Student: The target here is a thioesterase from a Bacteroidota bacterium, an enzyme of the family that cleaves thioester bonds. The binder is a nanobody, and each chain is numbered straight through from its first residue.
Target sequence: MRDAKRTSETQGHAGSRKDGNRREHEKGDIIVKEMLEADAFSRWLGIQVKEIGKGAAKLSCVIRKEMTNGFDVVHGGVLFSLADSALAFAAASTGRKALTLESSISFLKPVYAGAKLTIVTESVREGKRVGHYLVRIFLQNGDLAALFKGSVLYTSEPVLPPS
Starting nanobody: QVQLQESGGGLVQAGGSLRLTCALSERVSKDYTLGWFRQPPGKEREFVASLVLLVDLTHYTDSVKGRFTISRDNAENTLYLQMNSLKTEDTAVYYCAARLYPGGTDPELYDYWGQGTQVTVSS

Predicted structure:
Amino acid sequence: MRDAKRTSETQGHAGSRKDGNRREHEKGDIIVKEMLEADAFSRWLGIQVKEIGKGAAKLSCVIRKEMTNGFDVVHGGVLFSLADSALAFAAASTGRKALTLESSISFLKPVYAGAKLTIVTESVREGKRVGHYLVRIFLQNGDLAALFKGSVLYTSEPVLPPS
Amino acid sequence: QVQLQESGGGLVQAGGSLRLTCALSERVSKDYTLGWFRQPPGKEREFVASLVLLVDLTHYTDSVKGRFTISRDNAENTLYLQMNSLKTEDTAVYYCAARLYPGGTDPELYDYWGQGTQVTVSS
Repeated sequence: MRDAKRTSETQGHAGSRKDGNRREHEKGDIIVKEMLEADAFSRWLGIQVKEIGKGAAKLSCVIRKEMTNGFDVVHGGVLFSLADSALAFAAASTGRKALTLESSISFLKPVYAGAKLTIVTESVREGKRVGHYLVRIFLQNGDLAALFKGSVLYTSEPVLPPS
Repeated sequence: QVQLQESGGGLVQAGGSLRLTCALSERVSKDYTLGWFRQPPGKEREFVASLVLLVDLTHYTDSVKGRFTISRDNAENTLYLQMNSLKTEDTAVYYCAARLYPGGTDPELYDYWGQGTQVTVSS
């Protein structure tokens, strides 16, 4: 279900829990910023990071003409790549380096050049070795354009080296 | 089940403003889309505006873009429709509605409805 923004927006608690969430949120922001700086493909997609939480990412992207087929409909691989980047950012925001194990996508509505997309993640199950995530892609009018499910394998390496 | 109740309708002169309020009986999950619909005299119910809660995306029918604003107060379980620059063709019974799915402009997609509030715009 379409819950990724809910997980990033509403999870605060008073006192020490809010402080802990803030520090984890800030660490996730640093991790994702550095990942995006090193990821020319995600930058080529035009990804804008809107919000990062622990195991959560909200991104935006504007579909360019060069991303469409001869019918002005976005290539499905572009939507898959947007969701894949969102998955990677959400998984990395937990502090652990992760590799994609398996992913699938359903295309629910056509997307055209000029479309402003919102991409949100939801951690469905976070295990010691494997994380499972949903990624939803919305059109500006609120319609769900794509639904993506992916799993990642966590490695023992941290995303940010100690230095 | 969530119950919806509109208020804030009334008689207003063209060019004026009204703010409609929709009280929800309980907080709904972010999985909902909240919407405003209207039924002009002698016409079928038509889409006005929607808010997809999960992502705070709004959508408006063309005839109200730039004049109407949908918004929400989550703490008060309240949906609003701010209507500015009102025209006589905005005269209708206005309804708030809710559905458990993102988006949608067809009234048949919405499961929960208020009783409606009359807005009359005089010239």
How does this starting design sit on the enzyme?

Tutor: Before anything else, a caution: the structures and the shifts in binding we discuss come from computation, and no experiment has confirmed them. In the modelled complex, two of the nanobody's loops, CDR2 and CDR3, do the work. From CDR2, L54 and V55 lie against the target's F138, with V55 also reaching the target's T118 and V120. Nearby, V52 rests on G142, L57 on Q140 and G142, and H59 on N141. From CDR3, P102 covers F138 and L144. So the target offers a greasy patch on its strands, centred on F138, bordered by a more polar loop running from L139 to L144.

Student: Take L to Q at position 54, in CDR2. What does swapping a greasy side chain for a polar one do?

Tutor: Computed binding goes down sharply, so the parent sequence keeps L54. That leucine packs against the target's F138. With Q54 the model no longer settles on a trustworthy arrangement, so there are no new contacts to read. A likely reason is that a polar amide is a poor partner for an aromatic ring.

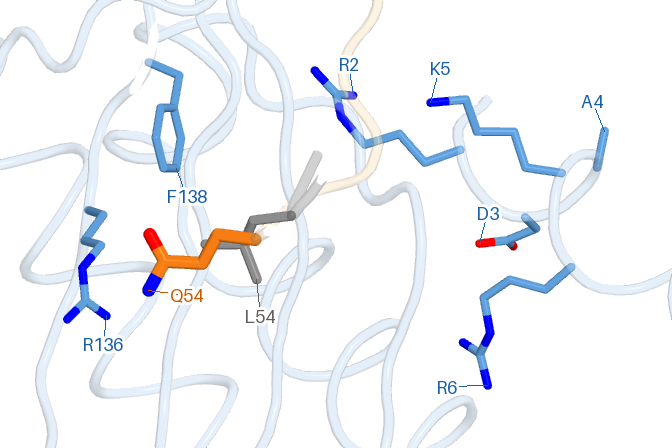
L54Q in close-up, with the old side chain in gray, the new one in orange and target residues, including R136 and F138, in blue. Here and below, any dashes link polar atoms that lie close in one sampled model; the text goes by what most predictions agree on, which may be fewer bonds.

Student: And D to N at position 56, also in CDR2, which removes a negative charge but barely changes the size?

Tutor: This mutant is a poorer predicted binder, and D56 stays. The contacts don't explain it: D56 has no lasting contact with the target, and the N56 complex isn't modelled confidently. The lost charge may matter at a distance, since the target has basic residues in this area, but that is only a guess.

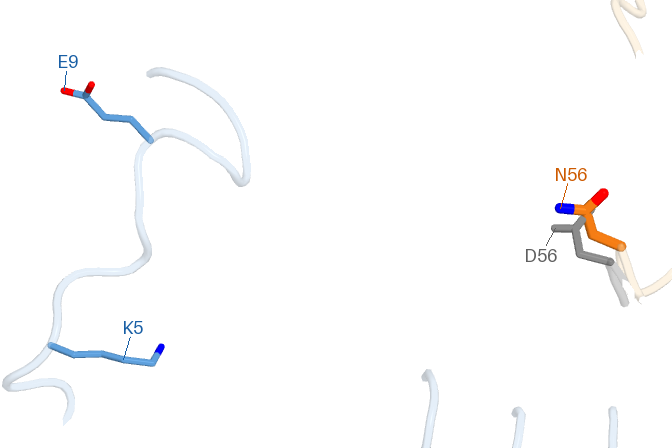
D56N in close-up, with the target's K5 and E9 drawn.

Student: Back at position 54, what about L to D? The target's R136 is close to F138, so there is a positive charge around.

Tutor: The mutation is predicted to weaken binding by a large margin, and the parent sequence is unchanged. Again the leucine's packing on F138 is what is at stake, and again the model offers no reliable pose for the replacement. Presumably a charged group sits badly against a greasy surface, and the nearby arginine doesn't make up for it.

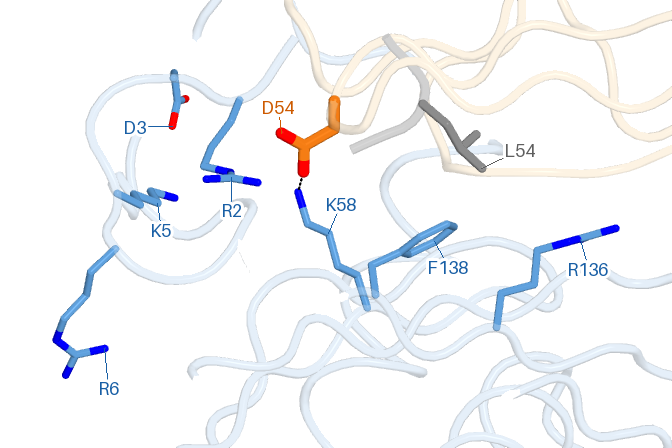
L54D in close-up, with target residues including K58, R136 and F138 drawn.

Student: Next, V to N at position 52 in CDR2. This also trades a greasy side chain for a polar one.

Tutor: Here computed binding goes up, and N52 joins the parent sequence. V52 only packs against the target's G142. N52 keeps that packing and adds a side-chain hydrogen bond to the backbone of G142. The binder's G103, in CDR3, also gains a backbone-to-backbone hydrogen bond with G142. The probable benefit is that a polar side chain can bond with exposed loop backbone, which valine cannot do.

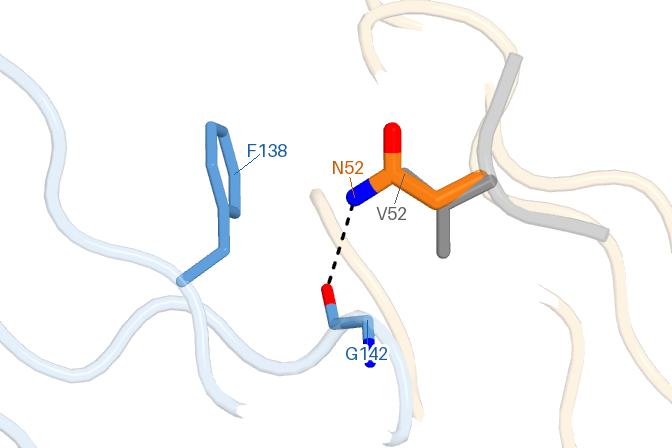
V52N in close-up, with the target's F138 and G142 drawn.

Student: Now V to A at position 55, which trims a side chain in CDR2.

Tutor: It is a better predicted binder, so A55 is carried forward too. In the parent sequence, V55 packs on the target's T118 and F138. A55 gives up T118 and keeps F138, while the neighbouring L54 now reaches V120 on the target. Perhaps the smaller side chain leaves room for the leucine to settle more deeply into the greasy patch.

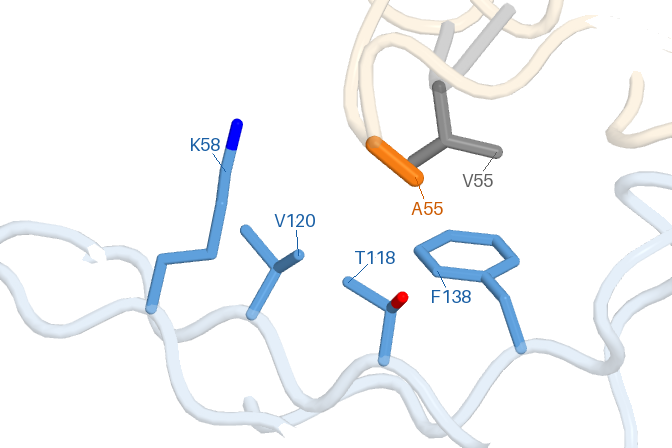
V55A in close-up, with the target's K58, T118, V120 and F138 drawn.

Student: What happens with H to Q at position 59, at the far end of CDR2? Both side chains are polar.

Tutor: Computed binding falls a long way, and H59 remains. The histidine packs on the target's N141, whereas the Q59 mutant has no dependable modelled pose. One possible reason is the loss of the flat aromatic ring, since glutamine is polar too but has only a flexible chain to offer.

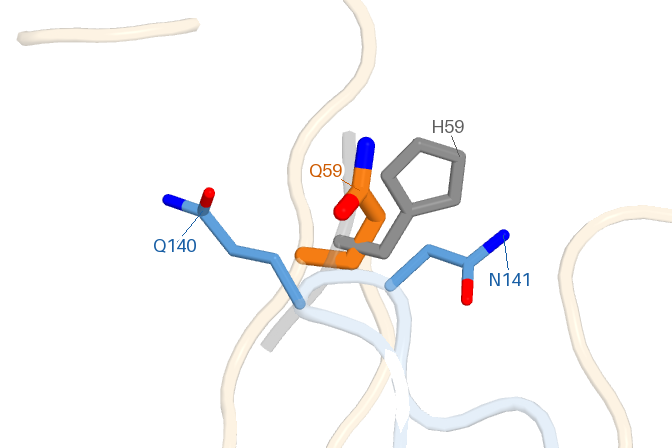
H59Q in close-up, with the target's Q140 and N141 drawn.

Student: Then L to F at position 57, still in CDR2, which stays greasy but gets bigger.

Tutor: The F57 mutant is a much poorer predicted binder, so the parent sequence retains L57. That leucine lies against Q140 and G142 in the target's loop. Once phenylalanine replaces it, the complex can't be modelled with confidence. The ring may simply be too bulky for the space leucine fills.

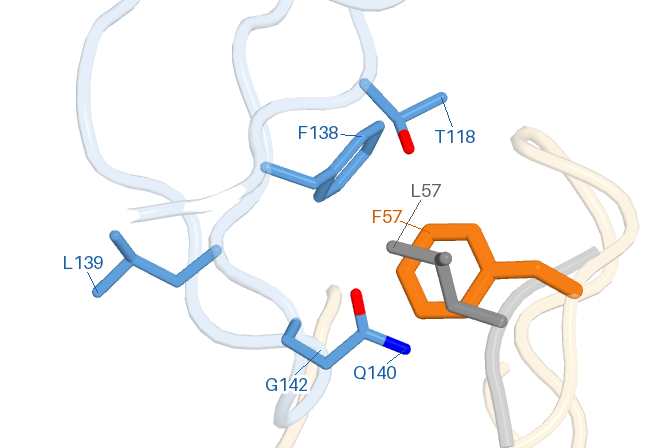
L57F in close-up, with target residues including T118, F138, Q140 and G142 drawn.

Student: Position 54 once more: L to G, which removes the side chain altogether.

Tutor: That is predicted to weaken binding, and L54 stays. In the current parent sequence, L54 packs on the target's V120, R136 and F138. G54 has only slight contact with V120 and F138, and L57 loses its packing on Q140. A55 gains a backbone hydrogen bond to the target's K58, but that evidently isn't enough. The likeliest cause is the missing greasy bulk.

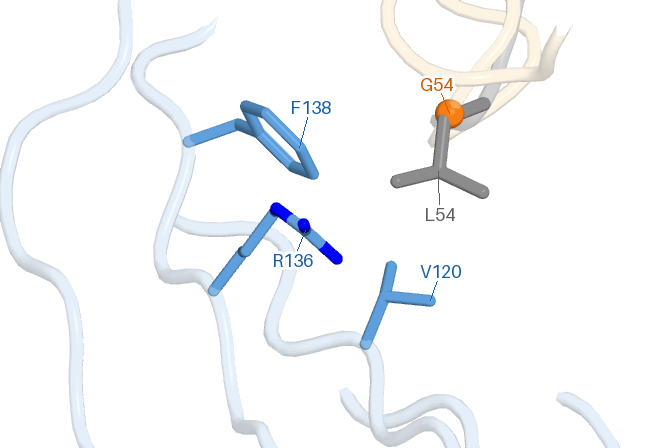
L54G in close-up, with the target's V120, R136 and F138 drawn.

Student: Moving to CDR3, what about G to K at position 103?

Tutor: Computed binding drops steeply, and G103 is kept. The glycine shares a backbone-to-backbone hydrogen bond with the target's G142. In the mutant that bond is gone, K103 merely grazes D143, and the binder's P102 no longer packs on L144. A long side chain probably can't be fitted here without disturbing the close approach of the two backbones.

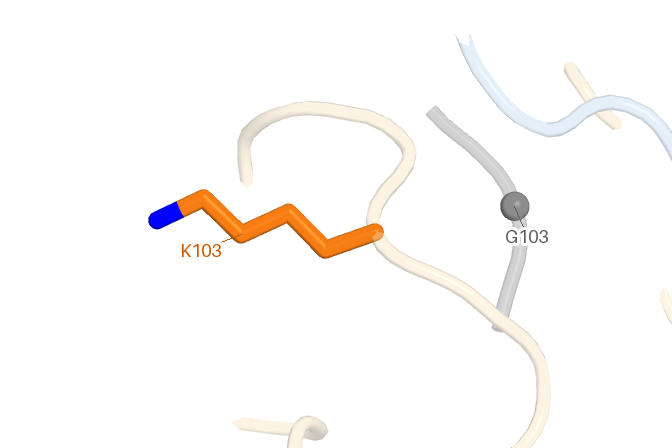
G103K in close-up, with the old binder laid onto the new pose and no target residue near enough to be drawn.

Student: And the same swap one residue along, G to K at position 104? The target's D143 is nearby and negatively charged.

Tutor: The mutation is predicted to weaken binding severely, so G104 remains, even though K104 does form a salt bridge with D143. The glycine's backbone hydrogen bond to D143 is lost in exchange, and the new lysine sits close to the target's K109, another positive charge. P102 also picks up packing on D143. Repulsion between the two lysines may offset some of what the salt bridge offers.

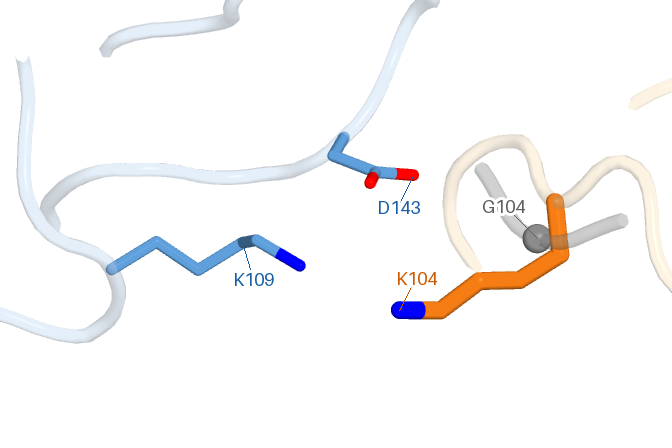
G104K in close-up, with the target's K109 and D143 drawn.

Student: What about N to L at position 52, where the asparagine was brought in earlier?

Tutor: This is a far poorer predicted binder, and N52 holds its place. L52 still packs on the target's F138 and G142, but the side-chain hydrogen bond to the G142 backbone disappears. Two backbone hydrogen bonds appear elsewhere, from A55 to K58 and from T58 to the target's Q140, without rescuing the mutant. The lost polar contact is the plainest explanation, though the size of the drop suggests it may not be the whole one.

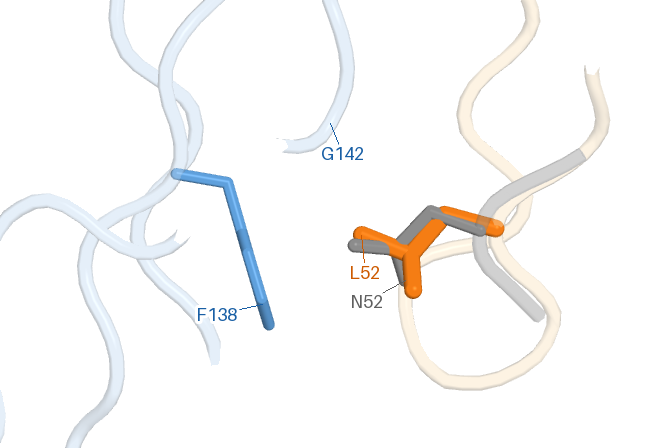
N52L in close-up, with the target's F138 and G142 drawn.

Student: In CDR3, how does P to Y at position 102 fare?

Tutor: Computed binding goes up, and Y102 enters the parent sequence. P102 packs on the target's F138 and L144. Y102 keeps both contacts, and adds packing on R136 and a hydrogen bond with it. Tyrosine seems to suit this mixed spot, having an aromatic ring for the greasy residues and a hydroxyl for polar ones.

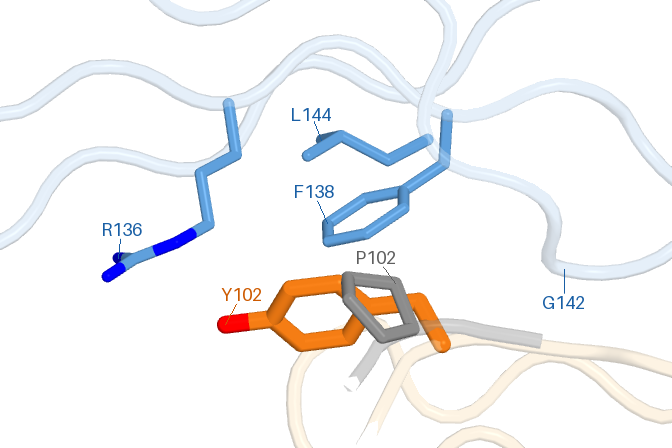
P102Y in close-up, with the target's R136, F138, G142 and L144 drawn.

Student: Now L to D at position 100, near the start of CDR3.

Tutor: The mutant is predicted to strengthen binding, so D100 is carried forward. The contacts can't say why: neither the leucine nor the aspartate has a steady contact with the target. Any benefit would have to be indirect, and the model doesn't show what it is.

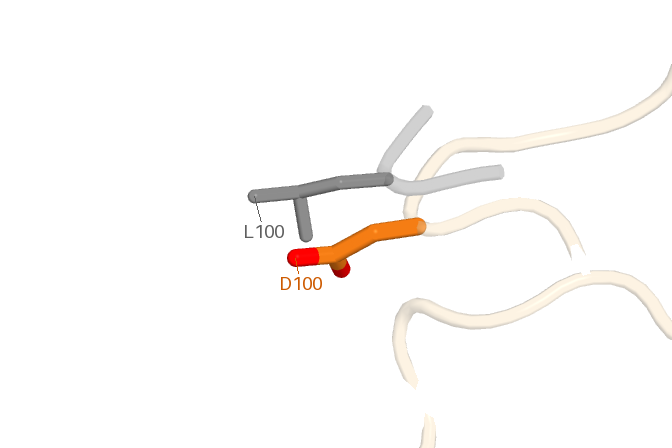
L100D in close-up, with no target residue near enough to be drawn.

Student: What does S to R at position 50, at the start of CDR2, do?

Tutor: Computed binding goes down by a wide margin, and S50 stays. On contacts alone this is surprising. S50 hardly meets the target's N141, while R50 makes a hydrogen bond to the N141 backbone and a salt bridge with D143, and L57 gains packing on G142. The contacts don't account for the loss; the arginine's bulk may carry a cost they don't reveal.

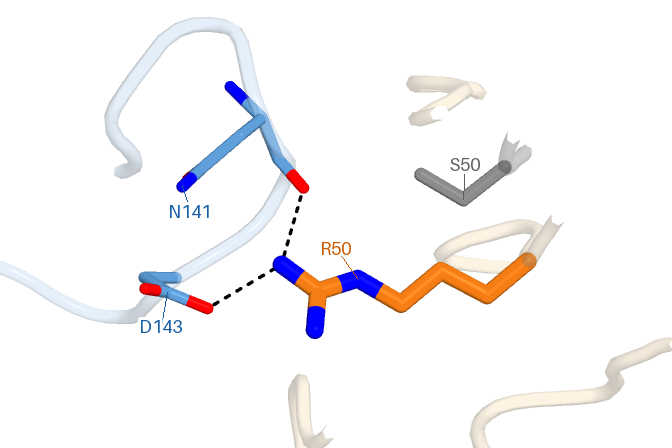
S50R in close-up, with the target's N141 and D143 drawn.

Student: And L to M at position 54, one greasy side chain for another?

Tutor: Predicted binding is essentially unchanged, so the parent sequence keeps L54. M54 packs on the same three target residues, V120, R136 and F138. The two side chains are similar in size and greasiness, which fits the result.

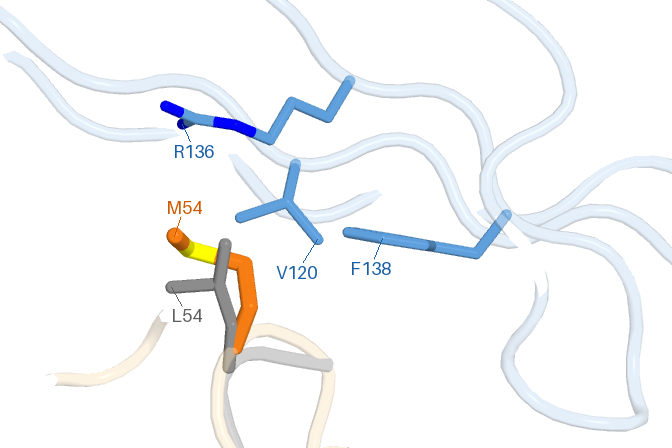
L54M in close-up, with the target's V120, R136 and F138 drawn.

Student: So which sequence is the overall best, and how does it differ from the start?

Tutor: It is the parent sequence as it now stands, carrying V52N, V55A, L100D and P102Y. It is a far better predicted binder than the starting design, and its interface is modelled with confidence.
Final nanobody: QVQLQESGGGLVQAGGSLRLTCALSERVSKDYTLGWFRQPPGKEREFVASLNLLADLTHYTDSVKGRFTISRDNAENTLYLQMNSLKTEDTAVYYCAARDYYGGTDPELYDYWGQGTQVTVSS

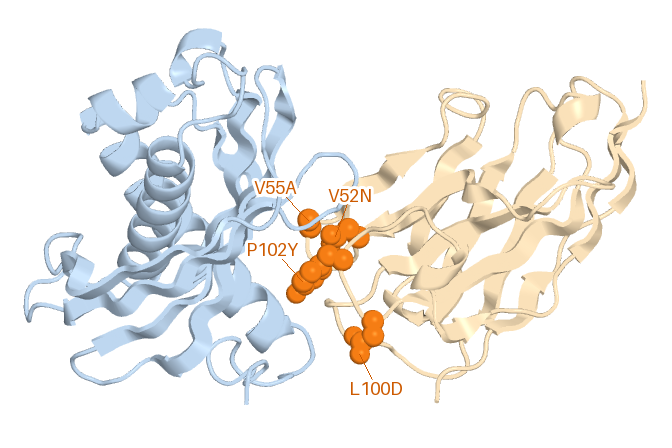
The whole final complex, with the target in pale blue, the binder in pale orange, and the side chains that differ from the start as orange spheres.

Student: What, then, does this target want from a binder?

Tutor: The predictions favor a greasy side chain of fair size at position 54, facing V120, R136 and F138. Leucine and methionine serve about equally, glycine is worse, and glutamine and aspartate are much worse. Beside it, position 55 favors small alanine over valine.

Against the target's polar loop, position 52 favors asparagine, which can bond to the G142 backbone; valine does less well and leucine far worse. Position 57 favors leucine over phenylalanine, and position 59 histidine over glutamine. In CDR3, position 102 favors tyrosine, which meets F138 and L144 and also bonds with R136. Positions 103 and 104 favor glycine, whose backbone bonds to the loop, although lysine is the only alternative tried at either.

The main thing to avoid is adding a long, positively charged side chain just to reach D143. K104 and R50 both form that salt bridge, and both are predicted to bind much more weakly. Finally, aspartate is favored at positions 56 and 100 for reasons the contacts leave open, so those two preferences are the least safe to generalize.